Scientist: The target is a BolA family protein from Dictyostelia, possibly a single domain of it.

Target sequence: MVITTQILESRLKETFKDEKDKITIEDLSGGCGAKFQIIIGSDQFTGLGLLERHRLVNNLISDFMNDIHAVQLKTWTLSQYDEKIKQL

Starting binder: SERVRRRIEGLAERFLEAIKDPRMIKGLKSYVESEVEEAAEELGLSEEEVVRLAAETLREKYSGRMAEAFEEILSSSDDPERIEEIVRAAQ

Structure prediction before any mutation:
């Protein structure tokens, strides 16, 4: 199955439901669905260390991971998102 | 300082925990890069300095192989087969 940004976004929106939450997903494989950058800005990450944040997201998309070669996760609080997204 | 040391030790410990989780392999390089970046921002250090301190901590508290794995993950391509090789060689 070819994983798309829309599939990943829909899955992540089941958990990141706040209208302030930010989800940006880029297919880094030219649309082949092999490699994705996933950026999530949410205050659900507040109080969680980076490893816990990455595990949370990995668990949410785990059933797609057999069809994906690699992922680049950015798991930011809303404050971090506002600051860091300007640098992209 | 004590704050710097504790933060770097935490990074090293989380790295060791992360490499034990096979579900982390496909995102491990990105995760390690993010840990280095966040530590650098929090401590007011360069990323190069954070990498040096983390590798030193891993070498002192665990092994030279573990310190090398940390450095190799950061310098290698983001290829899960290569990353898995690095992790396996460290353990």
């Amino acid at each position: 199955m070819v994983i798309t940004t829309q599939i990943l976004e829909s899955r992540l929106k089941e958990t990141f439901k706040d209208e302030k939450d930010k989800i940006t997903i880029e297919d880094l494989s030219g649309g082949c669905g092999a490699k994705f950058q996933i950026i999530i800005g949410s205050d659900q990450f507040t109080g969680l260390g980076l490893l816990e944040r990455h595990r949370l997201v990995n668990n949410l998309i785990s059933d797609f991971m057999n069809d994906i070669h690699a992922v680049q996760l950015k798991t930011w609080t809303l404050s971090q998102y506002d600051e860091k997204i300007k640098q992209l | 300082s004590e704050r710097v040391r504790r933060r770097i030790e935490g990074l090293a410990e989380r790295f060791l925990e992360a490499i034990k989780d096979p579900r982390m392999i496909k995102g491990l390089k990105s995760y390690v890069e993010s840990e280095v970046e966040e530590a650098a921002e929090e401590l007011g250090l360069s990323e190069e300095e954070v990498v040096r301190l983390a590798a030193e901590t891993l070498r002192e508290k665990y092994s030279g192989r573990m310190a090398e794995a940390f450095e190799e993950i950061l310098s290698s391509s983001d290829d899960p087969e290569r990353i898995e090789e690095i992790v396996r060689a460290a353990q």

Colleague: All structures and binding effects here are computed from modelled interfaces, not measured.

Scientist: Briefly, what do E35→Y and P80→L do to binding?

Colleague: They are predicted to impair it greatly. In binder helix 2, Y35 rests against target L50 as the glutamate did, but binder E38 loses its hydrogen bond to target Q80. In helix 5, L80 only grazes target H69, where proline sat snugly. Either substitution could be responsible.

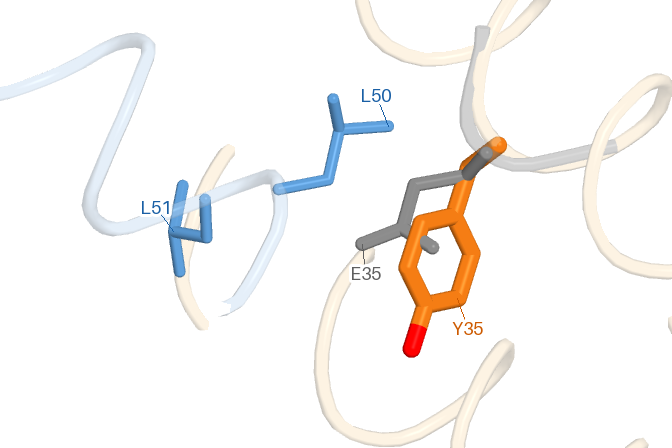
E35→Y beside target L50 and L51, with the old side chain gray, the new one orange and target residues blue. The close-ups each come from a single predicted structure, whose polar contacts are dashed; the text goes by what most predictions agree on, which may be fewer bonds.

Scientist: How would you categorise D21→F with E38→R?

Colleague: Strongly affinity-reducing in the prediction, with no reliable placement of the binder. Loop residue D21 originally pairs with target R55, while E38 touches target L50 and bonds to Q80. Removing both acids plausibly costs those polar links.

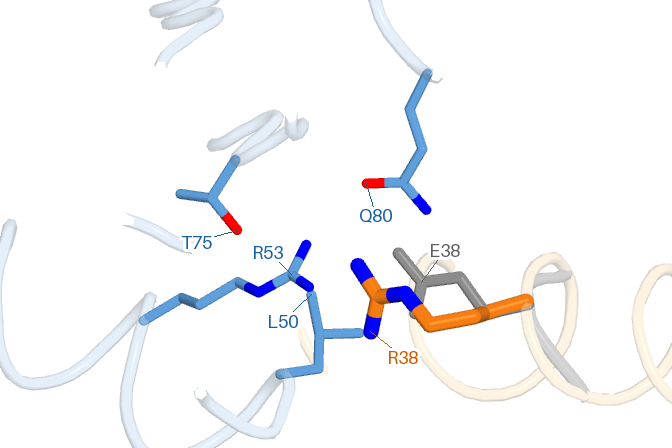
E38→R, overlaid on the earlier pose, near target L50, R53, T75 and Q80.

Scientist: Is E17→N with P80→Y predicted to strengthen or weaken binding?

Colleague: To weaken it greatly. E17, in binder helix 1, lies against target L51 and forms a salt bridge with R55. Shorter, neutral asparagine keeps only a hydrogen bond from its backbone to R55. Y80 still meets target H69, so I suspect the lost charge, although E38's bond to target Q80 also goes.

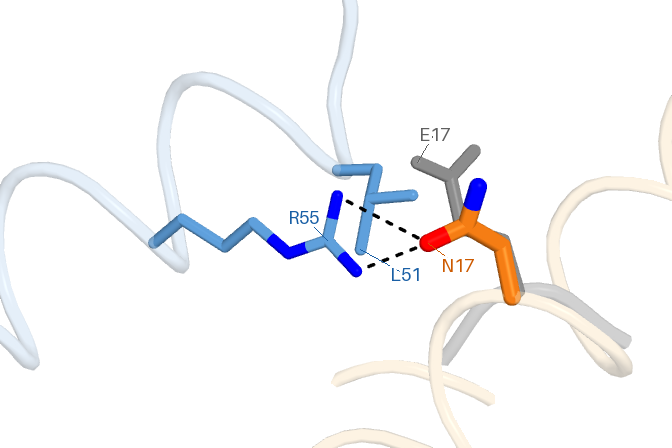
E17→N near target L51 and R55.

Scientist: Does the E17→L, D21→I mutant lose affinity?

Colleague: Yes, a large loss is predicted, and its position on the target becomes uncertain. Both acids that pair with target R55 become hydrophobic, probably leaving its positive charge without a partner.

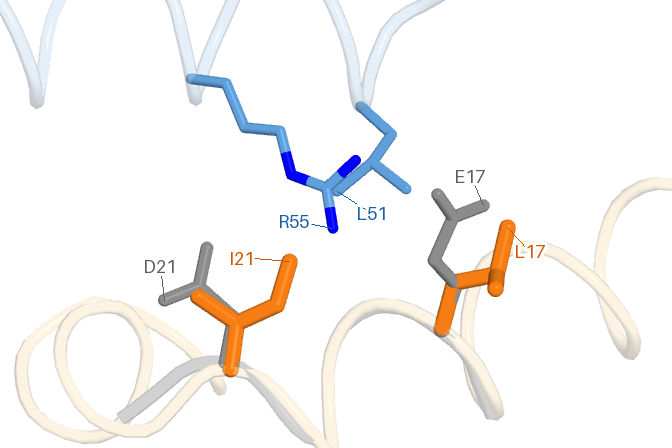
E17→L and D21→I, overlaid on the earlier pose, near target L51 and R55.

Scientist: How do S34→H, D78→W and P80→S alter the interaction?

Colleague: The modelled interaction is greatly diminished. In helix 2, H34 keeps serine's contact with target L50, reaches T75 and hydrogen-bonds to H54. S80 bonds to the backbone of target H69. Loop residue 78 gives up a salt bridge with target K35 to lean against Q72. The new contacts evidently don't compensate, but the cause isn't isolated.

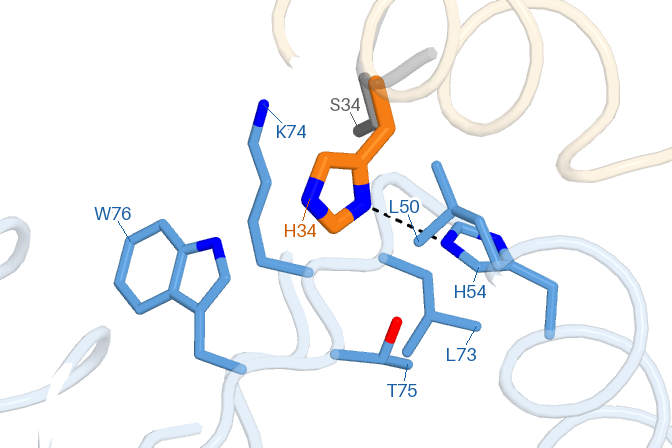
S34→H among target L50, H54 and L73 to W76.

Scientist: Evaluate K26→R with E41→R: better binder, worse or equivalent?

Colleague: Much worse by prediction, with no trustworthy binding arrangement. Loop residue K26 originally hydrogen-bonds to the backbones of target M65 and I68, and pairs backbone to backbone with V71. E41, in helix 2, forms a salt bridge with target K84, which arginine could repel instead.

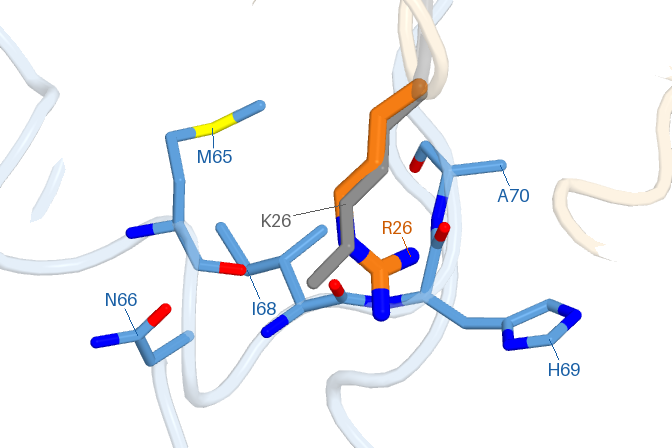
K26→R, overlaid on the earlier pose, near target M65, N66, I68, H69 and A70.

Scientist: What about E35→M, E38→T and P80→V?

Colleague: They sharply impair predicted binding, and the model cannot settle on a complex. The original glutamates both touch target L50, E38 bonds to target Q80, and the proline meets target H69. With all of them replaced, I can't apportion the loss.

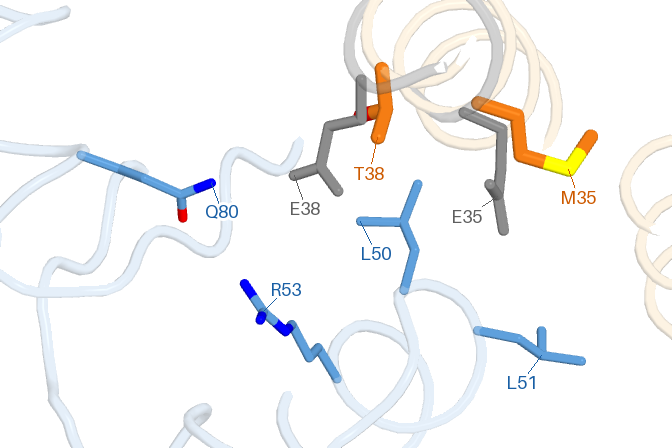
E38→T and E35→M near target L50, L51, R53 and Q80.

Scientist: Which category fits R23→E with Y31→R?

Colleague: Strongly affinity-reducing, as modelled, and the docking is unreliable. Loop residue R23 originally hydrogen-bonds to target N59. Y31, in helix 2, nestles against target L50, L51 and H54. That largely hydrophobic patch probably suits an aromatic ring better than a charge.

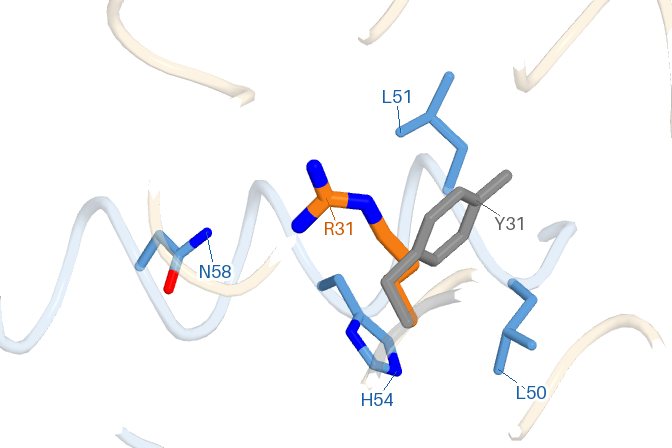
Y31→R, overlaid on the earlier pose, near target L50, L51, H54 and N58.

Scientist: Do R23→H, E48→A and R65→K strengthen or weaken binding?

Colleague: They are predicted to strengthen it, and this mutant replaces the starting binder as the working design. H23 gives up the bond to target N59 and just brushes N58. Binder positions 48 and 65, in helices 3 and 4, have no lasting target contact before or after. The contacts don't explain the gain.

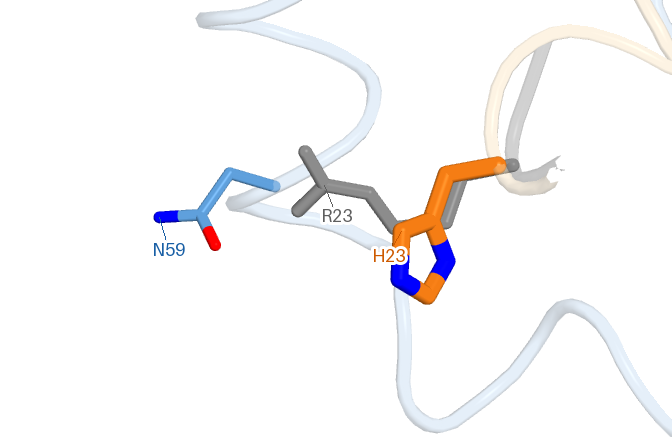
R23→H near target N59.

Scientist: Does this working design lose affinity with K26→R and E41→R?

Colleague: Yes, the predicted loss is large. R26 keeps lysine's hydrogen bonds, but R41 puts a positive charge beside target K84, replacing the salt bridge. Binder M24 also leaves target L51. Repulsion is a plausible cause.

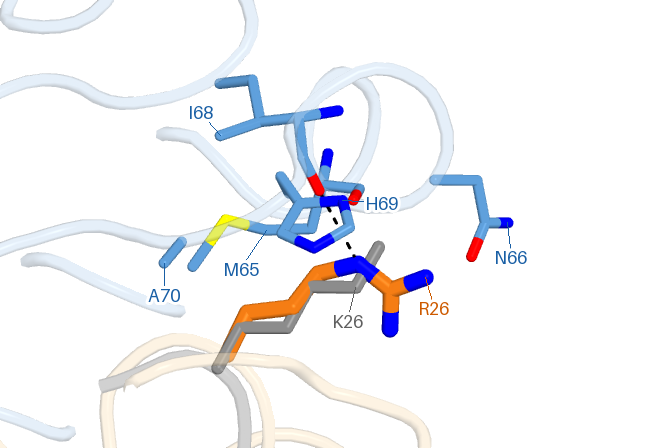
K26→R near target M65, N66, I68, H69 and A70.

Scientist: How does K26→R with D78→V change the interaction?

Colleague: The predicted strength is about unaltered, so the working design stays. R26 keeps its bond to target M65 and adds N66, but loses those to I68 and V71. V78 trades the salt bridge with target K35 for contact with A70, while binder E37 gains a bridge to target K74. Arginine can thus be tolerated at 26, which points toward E41→R in the previous mutant.

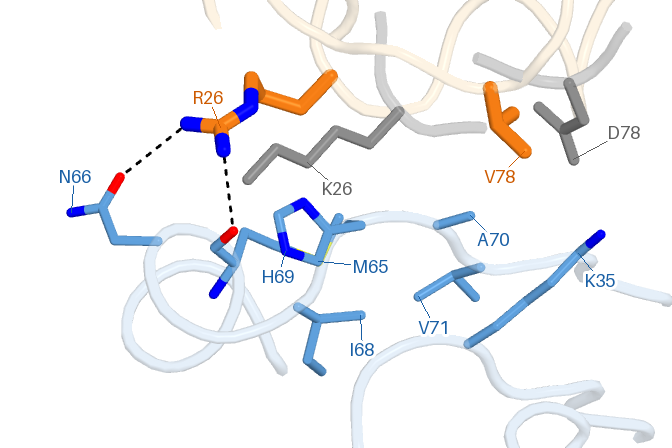
K26→R and D78→V near target K35, M65, N66 and I68 to V71.

Scientist: Better, worse or equivalent with M24→Q, E37→R and E38→F?

Colleague: A much worse binder is predicted, with no dependable fit. Loop residue M24 normally touches target L51, a hydrophobic contact less suited to glutamine. Helix 2 also loses the acid at 37 that pairs with target K84, and the one at 38 that bonds to Q80. Each could contribute.

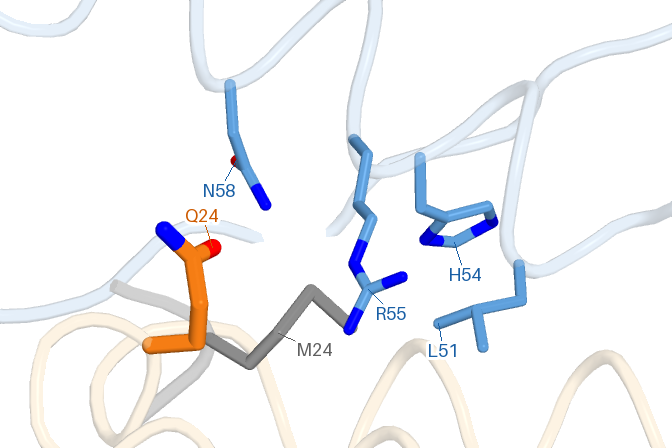
M24→Q, overlaid on the earlier pose, near target L51, H54, R55 and N58.

Scientist: Briefly, K26→L with E35→Y?

Colleague: They greatly impair modelled binding. L26 lies against target M65, A70 and V71, but all of lysine's hydrogen bonds are gone. Y35 still touches target L50, while binder E38 no longer does. Both mutants carrying Y35 fare poorly, so I can't blame leucine alone.

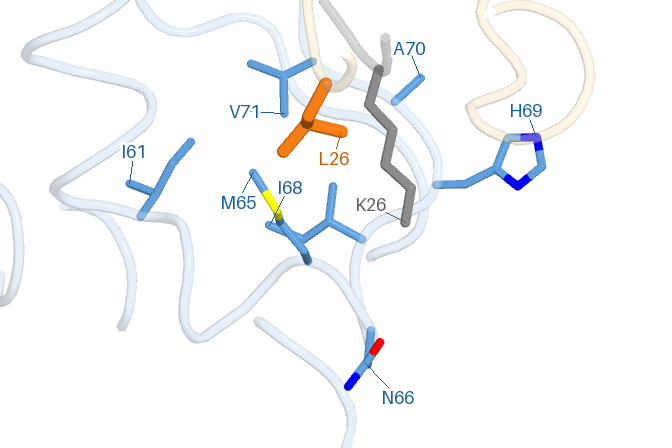
K26→L among target I61, M65, N66 and I68 to V71.

Scientist: How would you class S30→N with E41→Q?

Colleague: Affinity-reducing, the prediction says. In helix 2, N30 preserves serine's contact with target Q72 and its bond to the L73 backbone. Q41 offers target K84 a hydrogen bond in place of a salt bridge, and binder E38 slips off target L50. This again suggests that negative charge matters at 41.

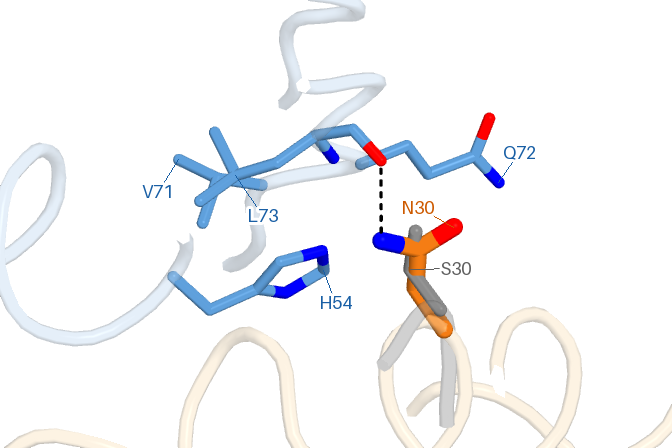
S30→N near target H54, V71, Q72 and L73.

Scientist: Should G64→E with V87→I strengthen or weaken binding?

Colleague: The prediction is stronger binding, so both join the working design. These positions, in binder helices 4 and 5, make no persistent target contact in either form. Glutamate favors helices more than glycine does, so a steadier fold is possible, but the contacts offer no explanation.

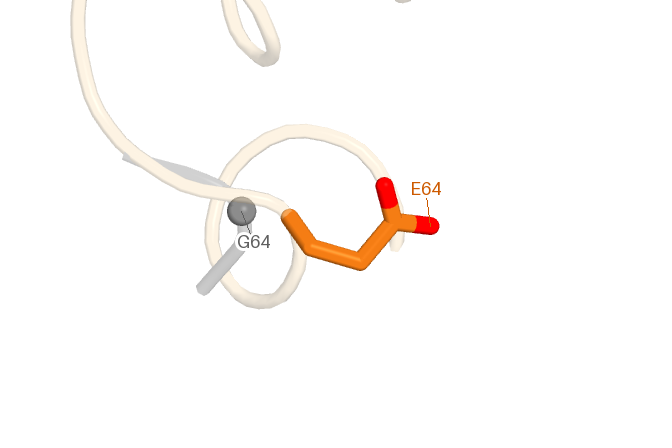
G64→E, with no target residue close enough to be drawn.

Scientist: Is affinity lost with A18→V and P80→Q?

Colleague: Yes, predicted affinity falls. In helix 1, V18 presses against target L51, which alanine only skims, but binder M24 loses its contact there. Q80 in the binder scarcely reaches target H69, and neighboring D79 loses its hydrogen bond to that histidine. Crowding near L51 or losing proline could be the cause.

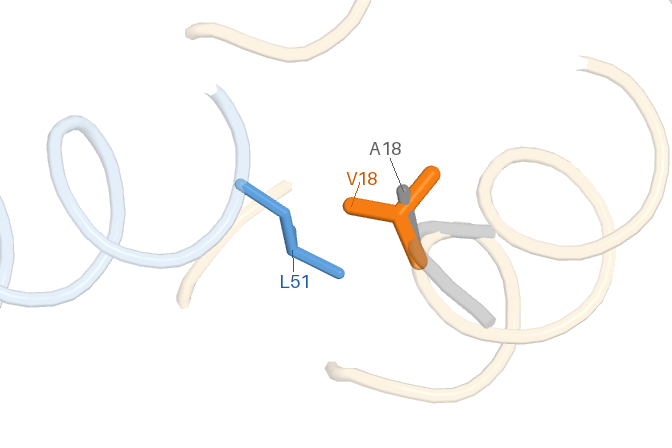
A18→V beside target L51.

Scientist: What do H23→M and G27→S do to the interaction?

Colleague: The modelled interaction is enhanced, and both enter the working design. In the binder's loop, M23 settles against target N59, where histidine only brushed N58. S27 firms up glycine's faint contact with target V71 and adds a hydrogen bond to N58. Together they may improve the loop's fit, although K26 stops resting against target M65.

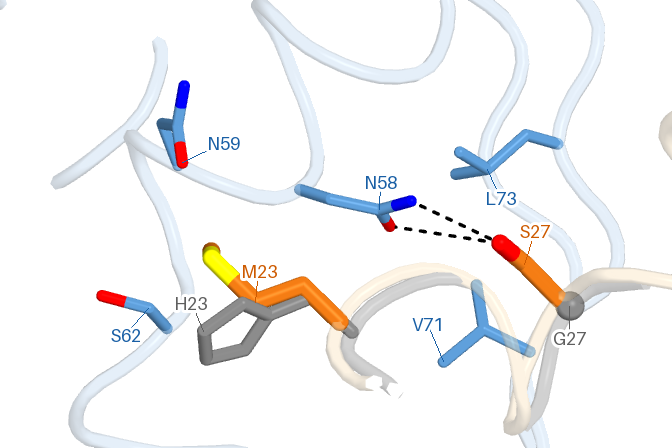
G27→S and H23→M near target N58, N59, S62, V71 and L73.

Scientist: How do you rate A18→M with K26→Y?

Colleague: Much worse, according to the prediction. M18 makes fuller contact with target L51, and binder M24 again leaves it, shifting toward target R55 and N58. Y26 keeps the backbone pairing with target V71 but loses lysine's bonds to M65 and I68. Either change could matter.

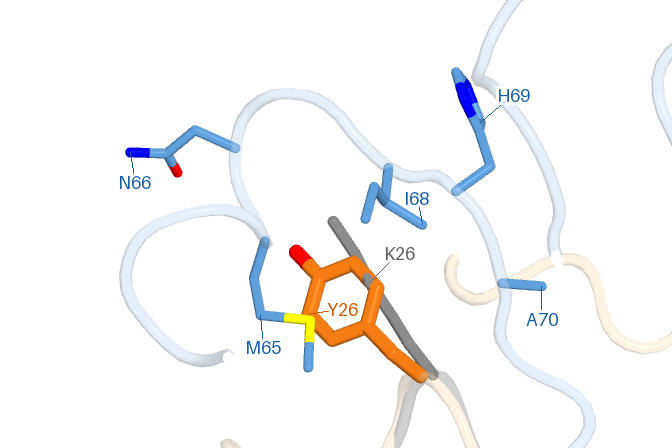
K26→Y near target M65, N66, I68, H69 and A70.

Scientist: Which design is best overall?

Colleague: The one carrying R23→M, G27→S, E48→A, G64→E, R65→K and V87→I relative to the start. It is predicted to bind far better, with a confidently modelled interface.

Final binder: SERVRRRIEGLAERFLEAIKDPMMIKSLKSYVESEVEEAAEELGLSEAEVVRLAAETLREKYSEKMAEAFEEILSSSDDPERIEEIIRAAQ

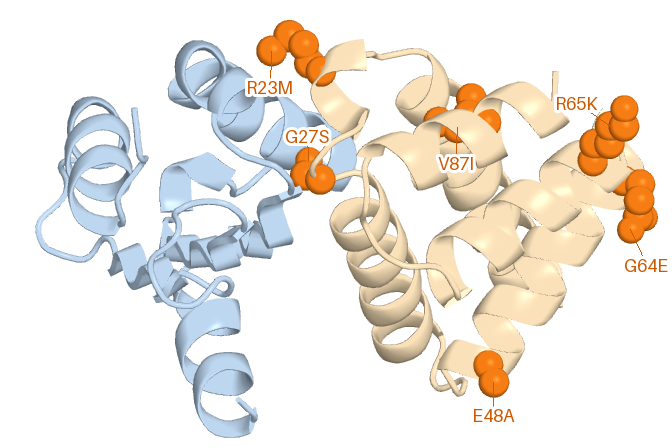
The final complex, with the target pale blue, the binder pale orange and side chains that differ from the start as orange spheres.

Scientist: So what does this target want from a binder?

Colleague: The predictions favor acids at binder positions 17 and 21 facing target R55, at 37 and 41 facing K84, and at 38 for Q80. They favor covering target L50, L51 and H54 with aromatic Y31 and hydrophobic M24, flanked by S34 and E35. Binder position 26 suits lysine, or possibly arginine, donating hydrogen bonds to the target backbone around M65. Nearby, M23 and the small polar S27 fit target N59 and N58, S30 bonds to L73, and P80 sits against H69. The salt bridge from binder D78 appears replaceable.

They argue against removing the acids facing R55 and K84, placing positive charge opposite K84, enlarging A18, using leucine or tyrosine at 26, or replacing P80. Since the substitutions all come in groups, these preferences remain inferences.